Editing a minibinder against a CheX-like domain

The surface this binder covers is mostly beta strand, with neighbouring loops and a little helix, and it offers both nonpolar side chains to lean on and backbone to hydrogen bond with. It belongs to a chemotaxis phosphatase CheX-like domain-containing protein from Synergistales. All the structures and binding effects here come from computation, and none is an experimental measurement.

The target sequence: MADTATITKIVNSFAGALIGVCKNLGISAVLDKSEISPETKAPNNRAAALIGFVTSTVNGTIGLLADEQAFSEIVTTMSGGAVNPDFNDPLAMSAFGELTNMISGQAFIKFNEKEISITPPQLLTGEFIVAVPSAEDAVRSFTIPFKLDTGSKLYLVLALNA

The starting 90-residue binder: GWTESIEYEGNIAYITVSTNSKLLAEAFKVMFLSMKFLLVNDGGSFSIEKIELIEEDSDDGIHTLTFRIKFDSEEDRKVFKRNFIELKAQ

This is the structural model for those sequences.
């Protein structure tokens, strides 16, 4: 089981990476501190991207979950308006996956551990995707809510192996 | 390098992943086994009953994993199929 210091480090690395990567793309993402808790759900999402990872100290899965408005802002901004933010468009979903890759890459640079491996982003759409904290003892779950300038919601979820 | 394939039958999806990297194979294992509790489709679009690793093989430096995803119904699996975007091989 990863200790508390390692868990804190990887959670902070991912949160910082999300903010930094989004800023570099012209997307303002602000941590919604009032919503942070172990019991926080990531409700009402239309797109999800999952990345599994292993390191020398902690293994886990991260998820980026976006509501319709956040997905639209992300796709439009990343493509300079060239890609219509349609959940049925592979280019739109690929852009969402690319953002998730960029966040993960930056997070692991900040995490600075040896022997890191990550999966490509696994993409899902839906009408009502929800991430909930795991009740299983072997998994520590975290949901980090972000708010975009437009008022839309972006969630970074982590399920870390204990 | 890796490949990913998926097959559907009834209320089941079978995902097979192959890679020449042991660490990448472990990352895929962590991801798929956690997918159930990370993604709950509130409001009934689809529900995953369980995910299990049913095959783990290592032959000639290639690691192959097969995951069996059981949905609550065939309708849930069909929703998943429409919404799950199959990865391109690399």
């Amino acid at each position: 089981m990863a200790d508390t210091a390692t868990i804190t480090k990887i959670v902070n690395s991912f949160a910082g990476a999300l903010i930094g990567v989004c800023k570099n793309l012209g997307i303002s993402a602000v941590l919604d501190k009032s919503e942070i808790s172990p019991e926080t759900k990531a409700p009402n999402n239309r797109a999800a991207a999952l990345i599994g990872f292993v390191t020398s100290t902690v293994n886990g899965t991260i998820g980026l979950l976006a509501d319709e408005q956040a997905f639209s802002e992300i796709v439009t901004t990343m493509s300079g308006g060239a890609v219509n933010p349609d959940f049925n468009d592979p280019l739109a979903m690929s852009a969402f996956g690319e953002l998730t890759n960029m966040i993960s890459g930056q997070a692991f640079i900040k995490f600075n551990e040896k022997e890191i491996s990550i999966t490509p982003p696994q993409l899902l759409t839906g009408e009502f995707i929800v991430a909930v904290p795991s009740a299983e003892d072997a998994v520590r779950s975290f949901t980090i809510p972000f708010k975009l300038d437009t008022g839309s919601k972006l969630y970074l979820v982590l399920a870390l192996n204990a | 390098g890796w490949t990913e394939s998926i097959e559907y039958e009834g209320n089941i999806a079978y995902i097979t992943v192959s890679t020449n990297s042991k660490l990448l194979a472990e990352a895929f294992k962590v991801m798929f086994l956690s997918m159930k509790f990370l993604l709950v489709n509130d409001g009934g679009s689809f529900s995953i009953e369980k995910i299990e690793l049913i095959e783990e093989d290592s032959d000639d430096g290639i690691h192959t994993l097969t995951f069996r995803i059981k949905f609550d119904s065939e309708e849930d699996r069909k929703v998943f199929k429409r919404n799950f975007i199959e990865l391109k091989a690399q």

Each mutant is built on the best design so far, the incumbent, and compared with it. Edited residues always belong to the binder.

What happens with E4T, A27V, M31K and L38F? E4 grazes target Q122, while in the first helix A27 rests on target F53, V54 and I118, and M31 on target L50, I51, G52, T61 and Q122. L38, in the third strand, meets target T61, V157 and A159. The mutant is predicted to bind far more weakly, with no reliable pose to inspect. Burying a lysine charge in a largely nonpolar site is a plausible cause, though the edits cannot be separated.

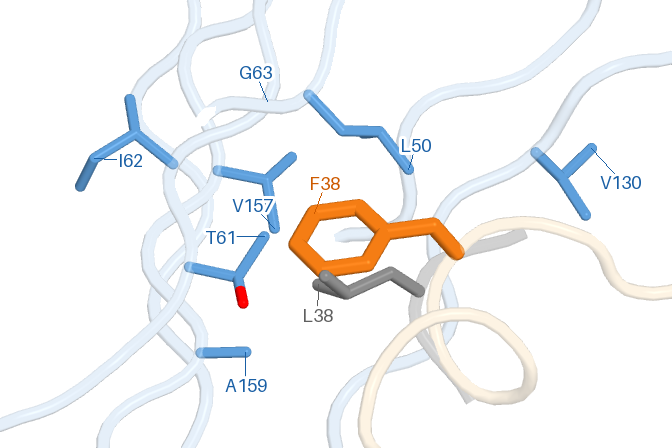
L38F near target L50, T61, V157 and A159, with the old side chain gray, the new one orange and target residues blue. In every panel, a dashed line is a polar contact in that particular model; the text goes by what most predictions agree on, which may be fewer bonds.

How about F28D with F84Y? The first helix's F28 lies against target T119 and P120, and the loop residue F84 against target Q122 and L124. The predicted effect is strongly negative. Y84 keeps its contacts and adds a hydrogen bond to Q122, but D28 hardly reaches T119, and binder A27 loses target I118. The likelier culprit is aspartate, a poor substitute for a ring lying on proline.

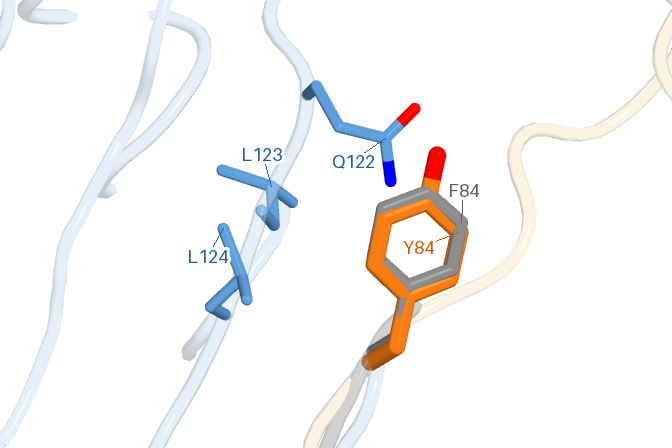
F84Y beside target Q122, L123 and L124.

What do E4Q and L39I do? E4, in the first strand, only brushes target Q122, and L39, in the third, touches target L50 and L124. This pair is predicted to bind more tightly and becomes the incumbent. Q4 hydrogen bonds to Q122 and I39 moves onto target I129, although binder F84 and I85 lose contacts with Q122. The new bond may help, as may isoleucine's preference for strands.

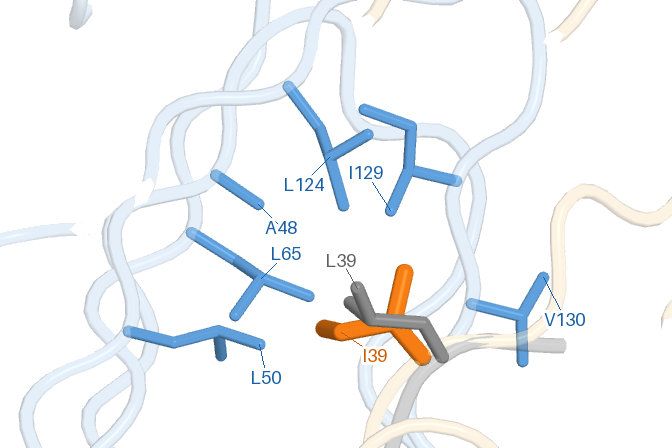
L39I among target L50, L124 and I129.

Does it matter if we make S34N and L87N? S34 hydrogen bonds to target T61, and the loop residue L87 sits on target P120. Predicted binding is about the same, so neither edit is kept. N34 preserves the bond and also touches target A159, while N87 bonds to the backbone of target P121. These look like even trades.

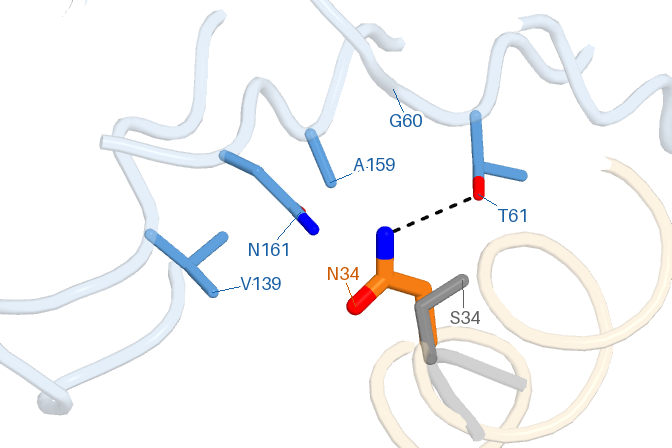
S34N near target T61 and A159.

What comes of A27I, V30Y, F37W and I39L? A27 touches target F53 and V54, V30 target N59 and G60, F37 target S134 and E136, and I39 target I129. The combination is predicted to bind much more weakly. I27 and Y30 reach more of the target, W37 stays by S134, and L39 turns to target L50 and L65, but binder L24 loses its backbone hydrogen bond to target S117. The added bulk may push the helix out of place.

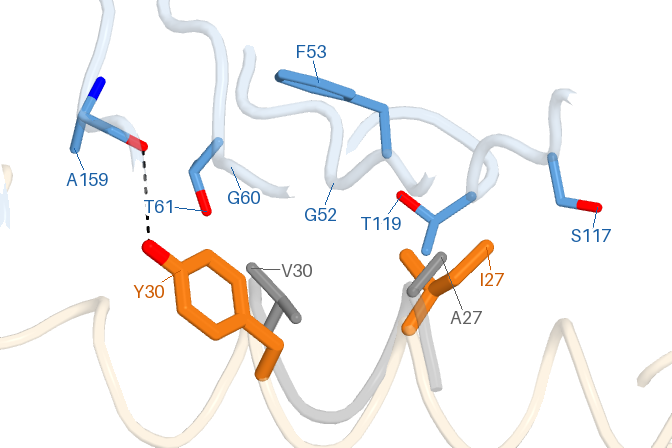
A27I and V30Y with target G52, F53, G60, T61, S117 and T119.

And Q4H with L23V? Q4 holds the hydrogen bond to target Q122, and L23, in the first helix, covers target V54 and E115. Here the predicted effect is large and negative. H4 has no stable contact, V23 moves to target S117, and binder A27 and F32 lose target V54 and Q122 respectively. Valine is shorter than leucine and less comfortable in a helix, which might unsettle the packing.

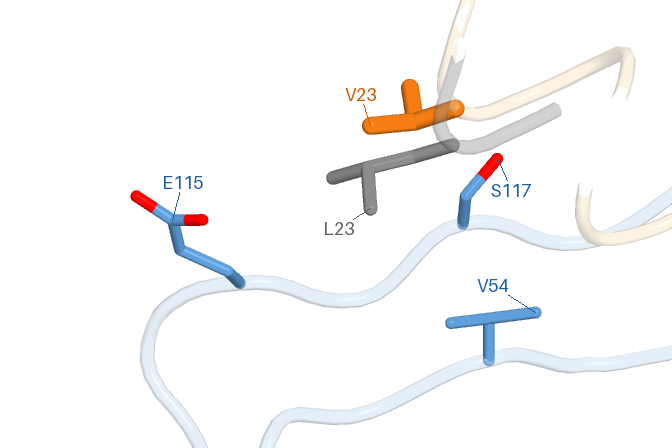
L23V near target V54, E115 and S117.

Where do four aliphatic edits, E26L, F28I, F32L and F84L, lead? E26 skims target V54, while F28 contacts target T119 and P120, F32 target Q122, and F84 target L124. The mutant is predicted to bind far more weakly, and no trustworthy pose emerges. Removing three rings may cost shape that nonpolar character alone cannot replace.

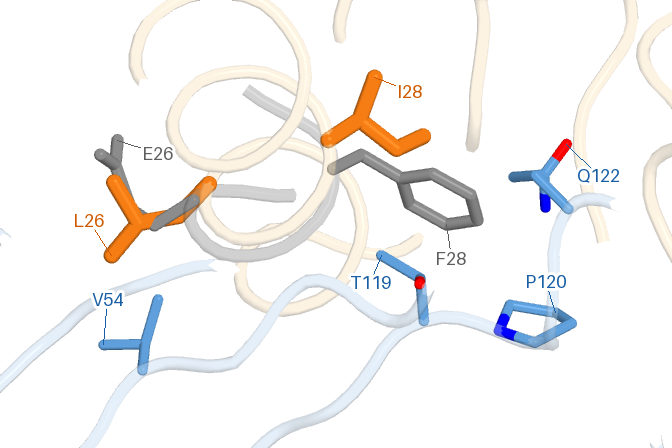
F28I and E26L with target V54, T119, P120 and Q122.

What about L24R, V30D, L38F and N41M? L24 touches target T119 and makes a backbone hydrogen bond to target S117. V30 meets target N59 and G60, L38 meets target T61 and A159, and N41 lightly brushes target G126 to F128. The predicted effect is negative. R24 and D30 add hydrogen bonds to target I118 and N161, F38 spreads over more surface, and M41 finds target I129. Yet position 24 gives up T119 and binder A27 loses target V54, so the helix may sit less well.

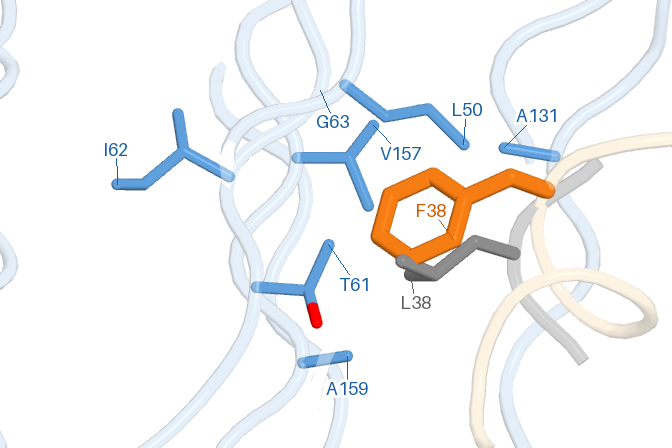
L38F with target L50, T61, G63, V157 and A159.

What follows from two tyrosines, A27Y and M31Y? A27 faces target F53 and V54, and M31, one helical turn along, faces target L50 to G52, T61 and Q122. This mutant is predicted to bind much more weakly and lacks a dependable pose. Both positions lie close against the target's strands, probably leaving too little room for a pair of rigid rings.

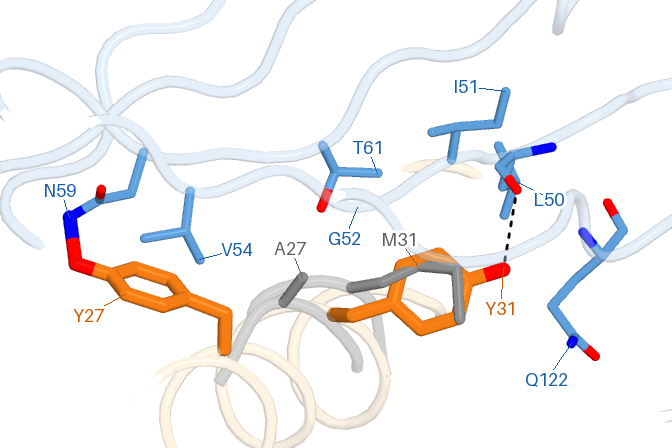
M31Y and A27Y near target L50, I51, G52, V54, T61 and Q122.

How do Q4Y, F28S, V40Y and F84S fare? Q4 bonds to target Q122, F28 covers target T119 and P120, V40 grazes the target strand around F128, and F84 touches target L124. Their predicted effect is sharply negative. The pose shifts, with Y4 leaning on Q122, Y40 pairing its backbone with target E127 and F128, and binder K36 pairing with target V132. Both serines barely reach the target, suggesting that the new pairing cannot pay for the missing rings.

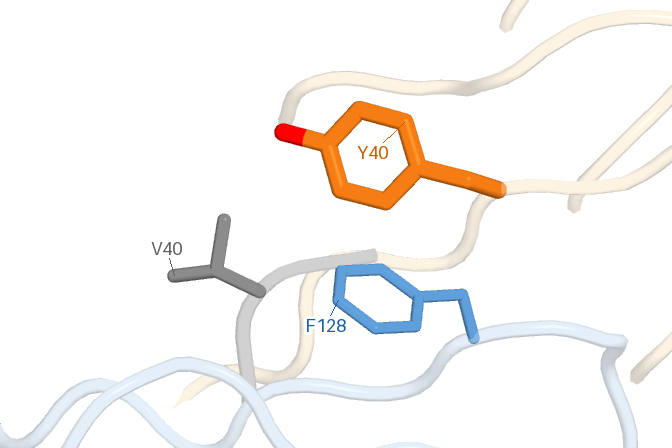
V40Y beside target F128, with the old binder laid onto the new pose.

What of Q4S, L23M, F28W and V30I? Q4 bonds to target Q122, while L23 touches target V54 and E115, F28 target T119 and P120, and V30 target N59 and G60. Predicted binding hardly changes, and the incumbent stays. W28 and I30 keep the same partners, and M23 extends to target I116 and S117. S4 lets go of Q122, so that bond seems dispensable, at least with these companions.

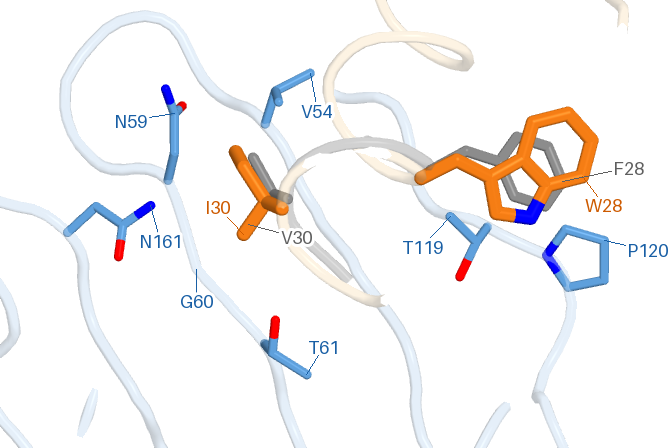
V30I and F28W with target N59, G60, T119 and P120.

Do L38F, I39V, G43A and N83D make a difference? L38 touches target T61 and A159, I39 touches target I129, and G43 grazes target F128. N83, in the second helix, hydrogen bonds to target T125, partly backbone to backbone. The predicted effect is neutral, and the edits are dropped. F38 again covers more surface, V39 moves to target L124, A43 makes no lasting contact, and D83 keeps the backbone bond. L38F is therefore unlikely to explain the earlier losses by itself.

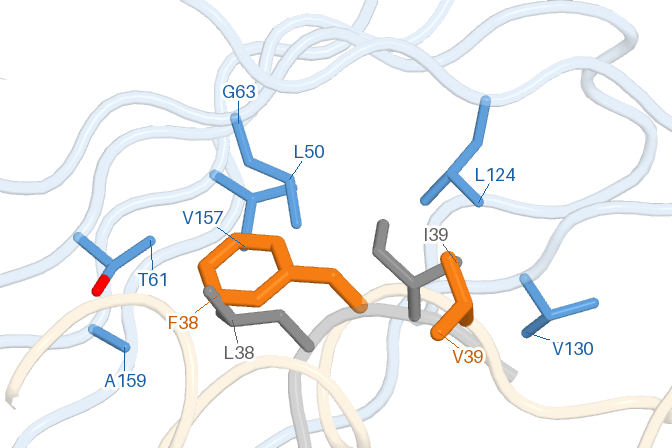
L38F and I39V with target L50, T61, L124, V157 and A159.

What happens at the end of the third strand with N41S and D42I? N41 just brushes target G126 to F128, and D42 has no steady partner. The mutant is predicted to bind about as well as the incumbent, which remains. S41 pairs its backbone with target I129 and V130, and I42 touches target G126. The contacts do not explain why these additions bring no gain.

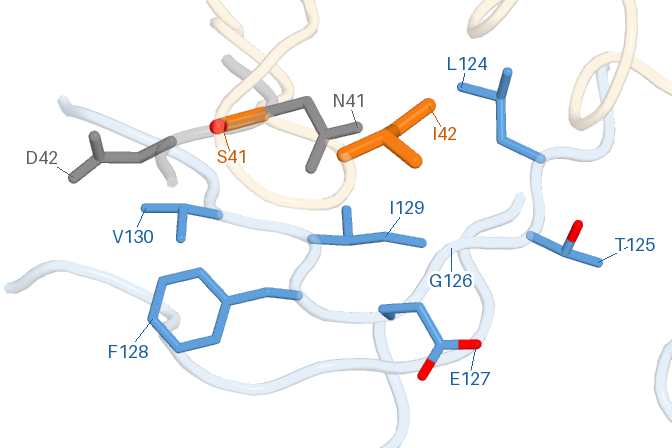
D42I and N41S along target G126 to V130, with the old binder laid onto the new pose.

What results from M35W, L38E, N41R and N83S? M35 touches only target L50, L38 rests on target T61 and A159, N41 skims target G126 to F128, and N83 bonds to target T125. This mutant is predicted to bind more tightly and takes over as incumbent. The pose shifts, and W35 settles among target L50, T61 to G63, A131 to P133 and V157, hydrogen bonding to T61 in place of binder S34. Binder S34, K36 and E38 pair their backbones with target S134, V132 and V130. R41 bonds to target N88, and S83 holds on to T125. A buried ring beside an extended sheet is a plausible explanation, though no edit is isolated.

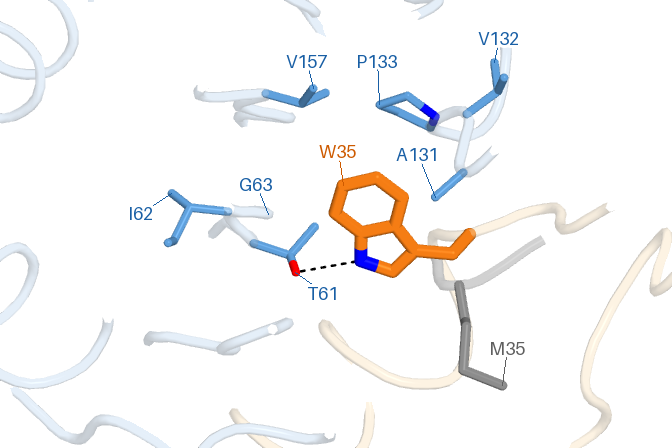
M35W among target T61, I62, G63, A131, V132, P133 and V157.

And if we try W35M, I39L, V40S and L87Q? W35 fills that broad site, I39 touches target L124 and I129, V40 pairs with target E127 and F128, and L87 rests on target P120. The predicted effect is negative, so the incumbent stands. M35 reaches only target T61 and V157, L39 loses L124, S40 keeps its pairing, and Q87 bonds to the backbone of target P121. The biggest loss of contact is at position 35, which supports a role for tryptophan without proving it.

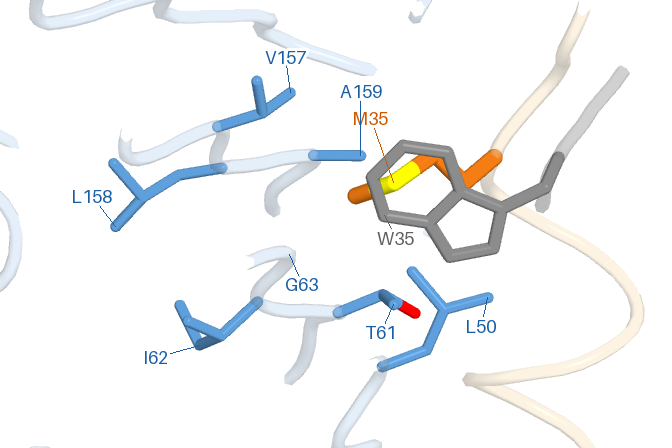
W35M with target L50, T61, G63 and V157.

What do L24Q, F28Y, V30R and L87E bring? L24 contacts target S117 and T119, F28 target T119 and P120, V30 target G60, and L87 target P120. Predicted binding is essentially unchanged, and none is adopted. Y28 keeps both partners, Q24 adds a bond to the backbone of target I118, R30 reaches target N59, and E87 makes only slight contact. Positions 24, 30 and 87 seem able to accept polar side chains here.

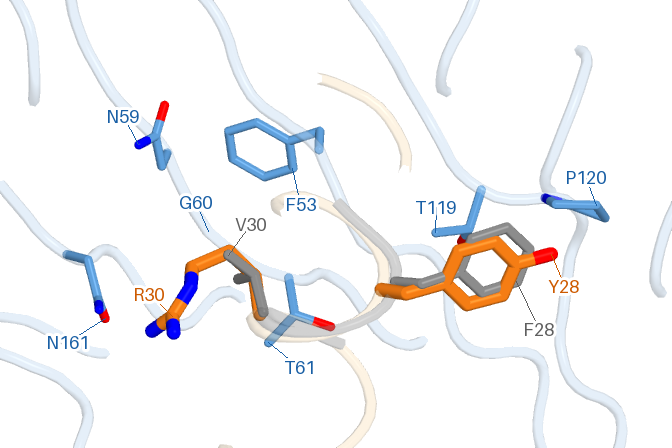
V30R and F28Y with target N59, G60, T119 and P120.

The best design overall carries E4Q, M35W, L38E, L39I, N41R and N83S. It is predicted to bind far more tightly than the start, with a confidently modelled interface.

Its sequence: GWTQSIEYEGNIAYITVSTNSKLLAEAFKVMFLSWKFEIVRDGGSFSIEKIELIEEDSDDGIHTLTFRIKFDSEEDRKVFKRSFIELKAQ

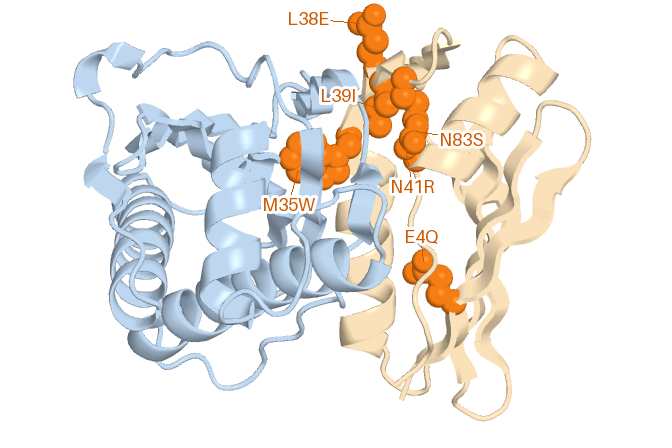
The final complex, with the target pale blue, the binder pale orange and side chains that differ from the start as orange spheres.

The predictions favor a binder whose third strand pairs with the target's backbone from E127 to S134, with tryptophan at binder position 35 filling the site between target L50, T61 and V157. They also favor a branched nonpolar residue at 39 against target L124 and I129. Binder positions 83 and 85 add backbone bonds to target T125 and L123.

On the first helix, the predictions favor an aromatic ring at 28 over target T119 and P120, where phenylalanine, tyrosine and tryptophan all appear acceptable. Small A27, flexible M31 and the loop's F84 are best kept, since every mutant altering them is predicted to bind far more weakly, though always alongside other edits. Avoid crowding the helix, burying charge beneath it, or giving up its aromatic packing for extra hydrogen bonds.